Biochemist: The target is an Abi-like protein from Bifidobacterium: MEDHNGQVPLWVLANHLSFGQTVWFFQVQSPAVRLAVAESFTGLYADTHDGPRRITIKRLDSIFNRLVFYRNLCAHDERCYCARYDGRANENVYQAIGDLGYLLDKDDYLELFGRFSALVARATSAMPSRRQAILSAMGVRERELADRAEIILRS

The starting design is a 67-residue minibinder: MESDKTRKKSRRFFLKLAKAIGKGALKNGGDEKQKKKAKKVLKKIIKELPEDGDDDDEDLRELRKLL

Where do they meet?

Structural biologist: Two binder helices lie across a mostly helical site. The target offers hydrophobic residues such as Leu13, Phe19, Phe25 and Phe41, polar His16 and Ser18, and acidic Asp105, Asp108 and Glu111. Every structure and binding effect here is predicted, not measured. Each mutant is compared with the reference, the best design so far.

Biochemist: Is predicted binding diminished in the Ile45Leu mutant?

Structural biologist: No, it is about the same, so we keep the reference. This helix 2 side chain trades the target's Ser18 for Gln21 and still touches Thr22, apparently an even exchange.

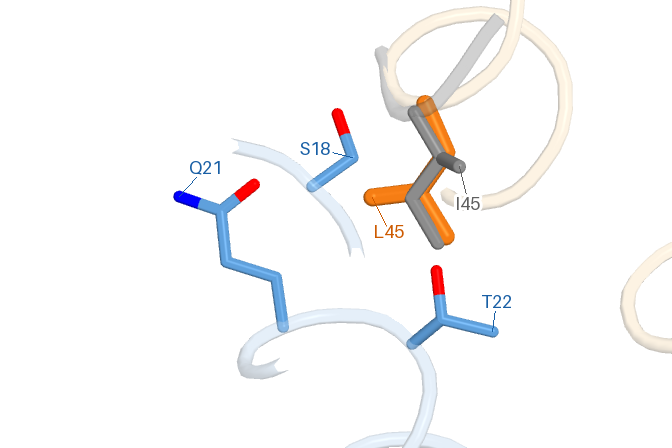
Ile45Leu by target Ser18, Gln21 and Thr22, with the old side chain gray, the new orange and target residues blue. The close-ups each come from a single predicted structure, whose polar contacts are dashed; the text goes by what most predictions agree on, which may be fewer bonds.

Biochemist: Rate Lys9Glu with Arg11Pro: helps, hurts, or neutral?

Structural biologist: The pair is predicted to hurt and is dropped. In helix 1, Lys9 forms salt bridges with the target's Asp108 and Glu111, and Arg11's backbone hydrogen-bonds to its His16. The mutant has no reliable pose; charge repulsion or proline disrupting the helix could be responsible.

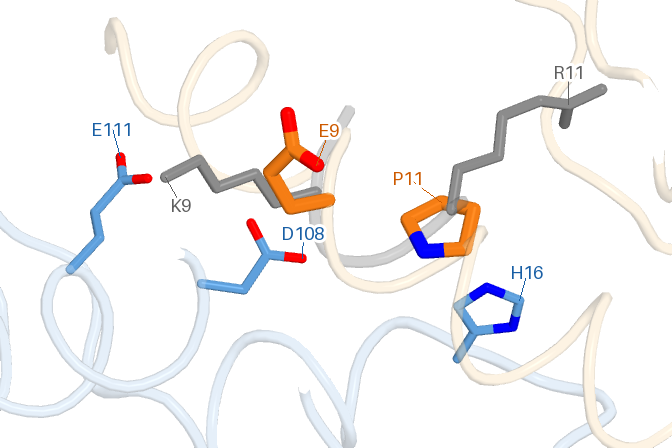
Lys9Glu and Arg11Pro with target His16, Asp108 and Glu111.

Biochemist: Is Arg12Tyr with Leu49Gln predicted to improve on the reference?

Structural biologist: No, it is a large step backward, again without a trustworthy pose. Tyrosine cannot replace Arg12's salt bridges from helix 1 to the target's Asp105 and Asp108. Leu49, in helix 2, only grazes the target's His16, but neither change is tested alone.

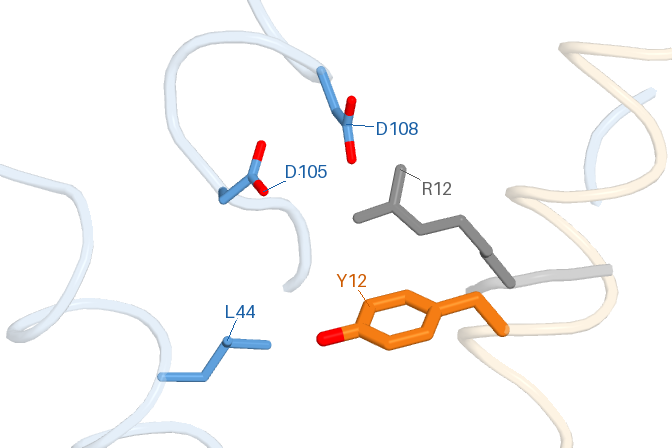
Arg12Tyr with target Leu44, Asp105 and Asp108.

Biochemist: Does Lys9Ile reduce the binder's predicted affinity?

Structural biologist: No, it raises it, and this becomes the reference. Isoleucine gives up lysine's salt bridges but packs against the target's Trp11, Asp108 and Glu111, while binder Thr6 gains a hydrogen bond to target Arg115. Nonpolar packing seems worth more here than exposed charge pairs.

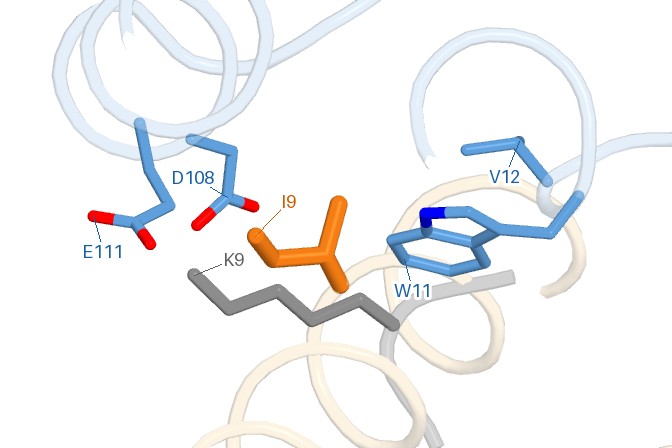
Lys9Ile with target Trp11, Val12, Asp108 and Glu111.

Biochemist: Is modelled binding diminished by Asp52Glu?

Structural biologist: No, it is essentially unchanged, and Asp52 stays. In this pose, neither side chain makes lasting contact with the target from helix 2.

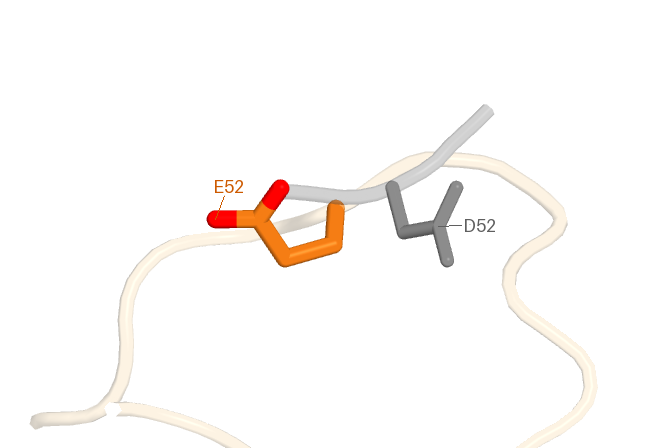
Asp52Glu, with no target residue close enough to draw.

Biochemist: How do you rate Phe14Ile with Ile21Val?

Structural biologist: The pair is predicted to help, and both carry forward. The pose shifts as these helix 1 side chains shrink. Position 14 moves from the target's Val12, Leu13 and His16 to Ser18, keeping Phe19. Position 21 leaves target Thr22 and adds Phe26 and Gln29, keeping Phe25 and Val37. Smaller residues may let the helix settle better, though I cannot divide the credit.

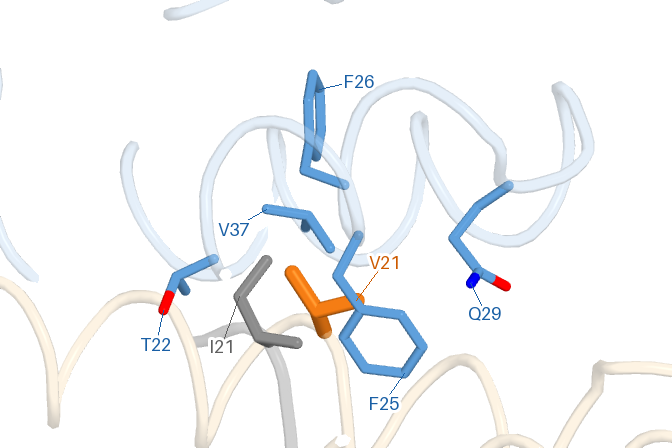
Ile21Val with target Thr22, Phe25, Phe26, Gln29 and Val37.

Biochemist: Are Glu2Tyr, Phe13Met and Val41Ala together a predicted improvement?

Structural biologist: No, a step backward, so the reference stands. In helix 1, Tyr2 keeps glutamate's contacts with the target's Arg115, but Met13 loses the ring's reach to target Leu13 and Phe64. In helix 2, Ala41 loses target Trp24. Thinner hydrophobic packing is a plausible cause.

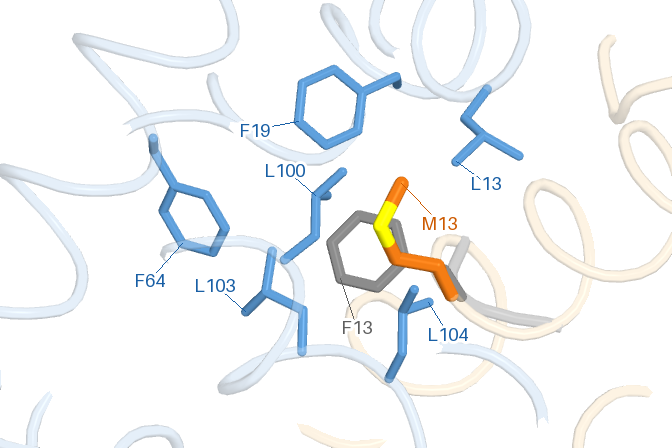
Phe13Met with target Leu13, Phe19, Phe64, Leu100, Leu103 and Leu104.

Biochemist: Does combining Ser10Met, Gly24Ala and Pro50Arg reduce expected affinity?

Structural biologist: No, it raises it, and all three join the reference. In helix 1, Met10 trades serine's hydrogen bonds to the target backbone for packing against its Val12, Leu13 and Leu100. Ala24 rests on target Val33, which glycine hardly reaches. In helix 2, Arg50 gives up proline's contact with target His16. Added nonpolar contact and steadier helices could both contribute.

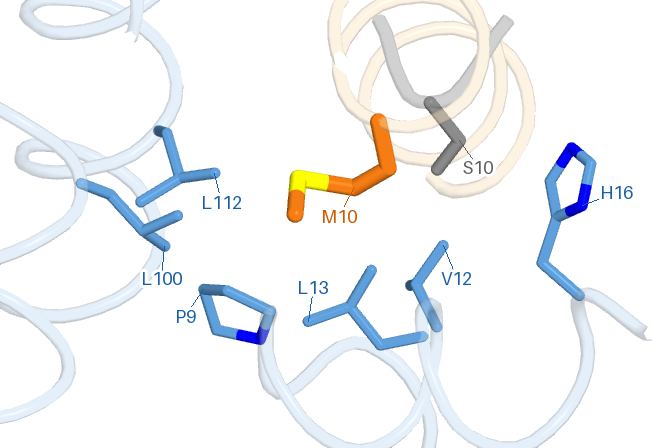
Ser10Met with target Pro9, Val12, Leu13, His16, Leu100 and Leu112.

Biochemist: Is predicted binding diminished with Thr6Val, Ile14Thr and Ile45Leu?

Structural biologist: No, it is about level, and none is kept. Val6, in helix 1, replaces a hydrogen bond to the target's Arg115 with packing. Thr14 trades target Phe19 for Ser18 and Thr22, and Leu45 keeps isoleucine's partners. Gains and losses may cancel.

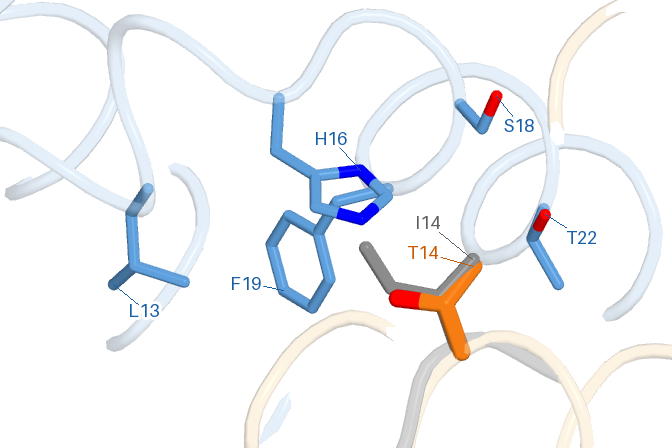
Ile14Thr with target Leu13, His16, Ser18, Phe19 and Thr22.

Biochemist: Rate Ser3Glu: helps, hurts, or neutral?

Structural biologist: Neutral in the prediction, so Ser3 stays. Near the start of helix 1, either residue only brushes the target around Gln7 and Arg115.

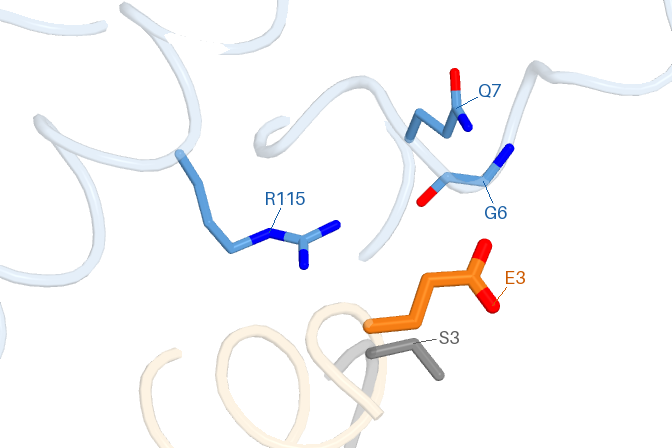
Ser3Glu with target Gly6, Gln7 and Arg115.

Biochemist: Is Gly29Asp with Lys44Gln predicted to beat the reference?

Structural biologist: No, they are roughly equal, and the reference stands. Position 29, in the binder's loop, loses only a glancing contact with target Val33. In helix 2, Gln44 leans on target Gln21 as lysine does, so that charge seems dispensable.

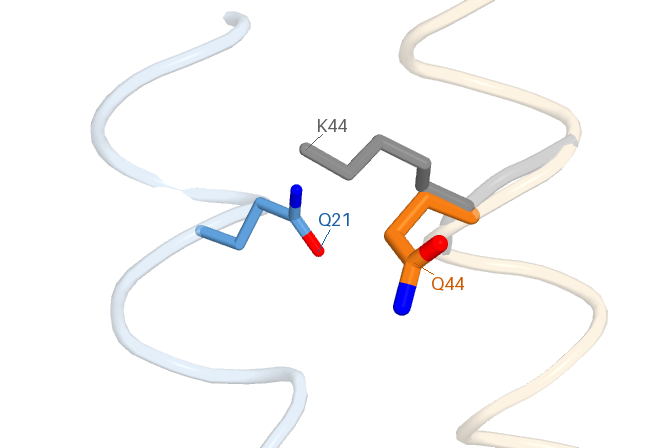
Lys44Gln beside target Gln21.

Biochemist: Does Ile45Phe reduce modelled affinity?

Structural biologist: Yes, it reduces it, so Ile45 stays. The ring touches the same target residues, Gln21, Thr22 and Phe25, but binder Leu17, Val21 and Val41 lose contact with target Val23, Gln29 and Trp24, respectively. Since leucine is tolerated, I infer that the extra bulk displaces neighbouring packing.

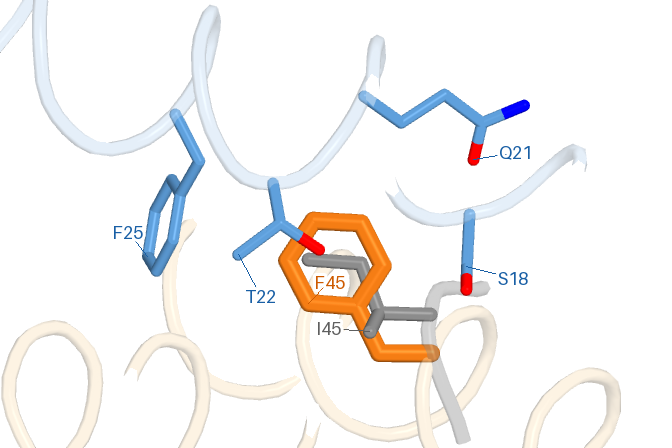
Ile45Phe with target Ser18, Gln21, Thr22 and Phe25.

Biochemist: Is expected binding diminished with Ile9Arg, Ala24Trp and Asp52Thr?

Structural biologist: Yes, diminished, and all are discarded. Arg9 restores salt bridges to the target's Asp108 and Glu111 but loses Leu104. Trp24 leaves target Val33 for Ala36, Val37 and a hydrogen bond to Ser40. Thr52 loses the hydrogen bond that Asp52 now makes to target His16. Any of these could be responsible, but the new salt bridges do not secure a gain.

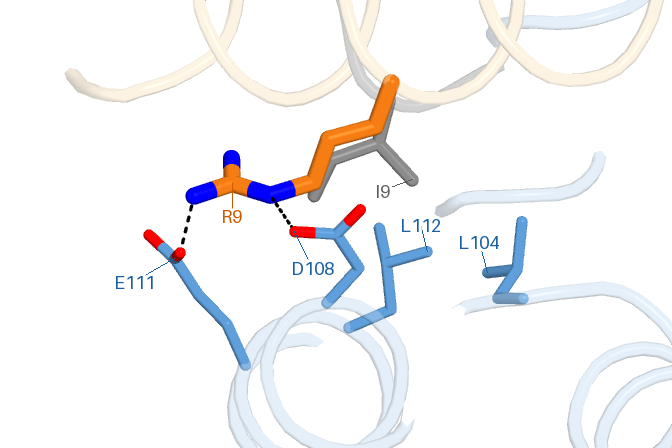
Ile9Arg with target Leu104, Asp108, Glu111 and Leu112.

Biochemist: How do you rate Glu48Lys?

Structural biologist: Predicted neutral, so Glu48 stays. Both helix 2 side chains lie against the target's Leu17 and Ser18, and the hydrogen bond moves from its Ser18 backbone to Gln21. This uncharged patch appears to accept either charge.

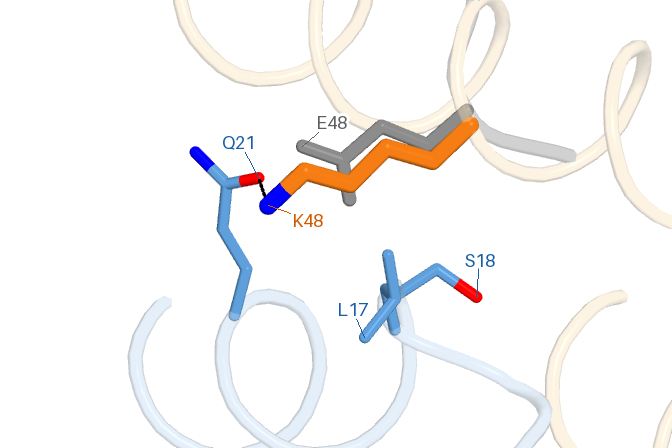
Glu48Lys with target Leu17, Ser18 and Gln21.

Biochemist: Is Asp52Glu a predicted improvement on the present reference?

Structural biologist: Yes, an improvement, and it is kept. Aspartate hydrogen-bonds to the target's His16. The longer glutamate still rests on His16 but bonds to the target's Leu17 and Ser18 backbone and its Ser18 side chain. This change is neutral on the earlier reference; the intervening changes have probably brought these partners within reach.

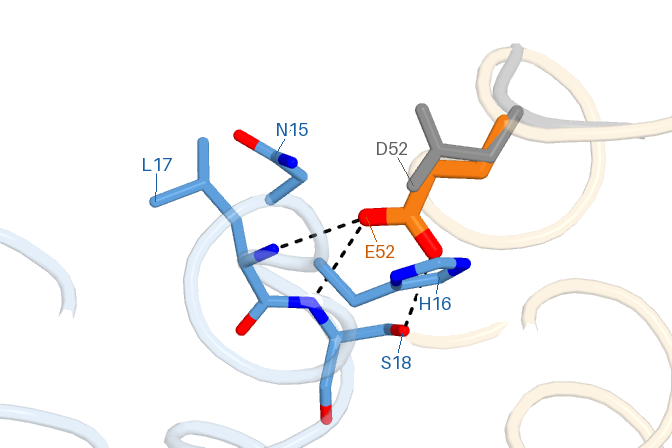
Asp52Glu with target Asn15, His16, Leu17 and Ser18.

Biochemist: Does Ser3Glu reduce predicted affinity in this background?

Structural biologist: No, it leaves it about as is, and we keep serine. Its faint contacts with target Gln7 and Arg115 disappear. Binder Glu2 loses a salt bridge to Arg115, but binder Lys5 also moves away from that like charge, perhaps compensating.

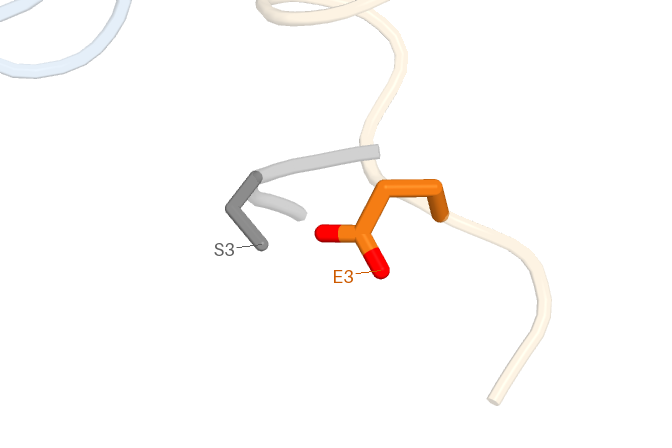
Ser3Glu, with the old binder laid onto the new pose and no target residue close enough to draw.

Biochemist: Is modelled binding diminished by Thr6Ile?

Structural biologist: No, it is about the same, so Thr6 stays. Isoleucine keeps the target's Val12 and adds Pro9, Leu112 and Arg115, while binder Lys5 and Phe13 lose target Arg115 and Leu67, respectively. More contact at one position need not improve the whole.

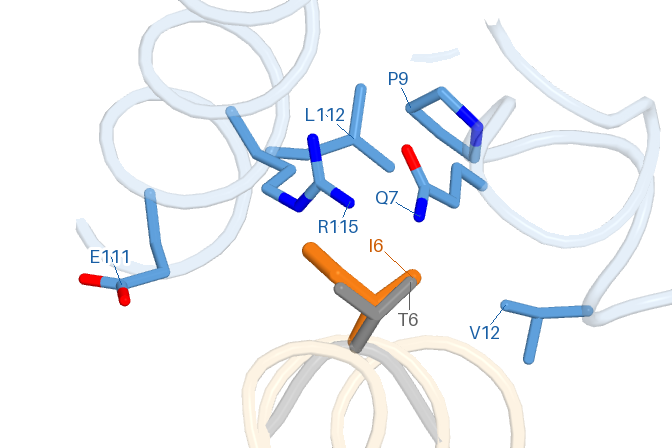
Thr6Ile with target Gln7, Pro9, Val12, Glu111, Leu112 and Arg115.

Biochemist: Which design is best overall?

Structural biologist: The one carrying Lys9Ile, Ser10Met, Phe14Ile, Ile21Val, Gly24Ala, Pro50Arg and Asp52Glu. It is predicted to bind far better than the start, with a confidently modelled interface: MESDKTRKIMRRFILKLAKAVGKAALKNGGDEKQKKKAKKVLKKIIKELREEGDDDDEDLRELRKLL

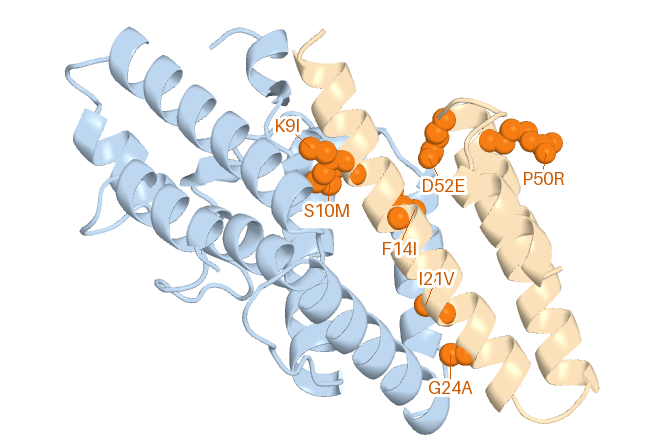
The final complex, with the target pale blue, the binder pale orange and side chains that differ from the start as orange spheres.

Biochemist: What does this target want from a binder?

Structural biologist: The predictions favor a hydrophobic face on helix 1: Ile9 against the target's Leu104, Met10 against its Val12 and Leu13, Phe13 among its Phe19, Leu103 and Leu104, and Leu17 against its Phe41 and Phe64. Modest branched residues suit binder positions 14 and 21. On helix 2, Val41 and Ile45 cover the target's Phe25.

Polar contacts flank this face. Binder Arg12 and Lys16 pair with target Asp108 and Asp105, and position 52 favors a glutamate long enough to reach the target's Leu17 and Ser18 backbone. Binder positions 3, 6, 44 and 48 appear tolerant.

The predictions argue against phenylalanine at binder position 45 and favor isoleucine over lysine at 9, despite the nearby acids. Less certainly, since these come only in combinations, they discourage other charges at 9, proline at 11, losing Arg12, trimming Phe13 or Val41, and tryptophan at 24.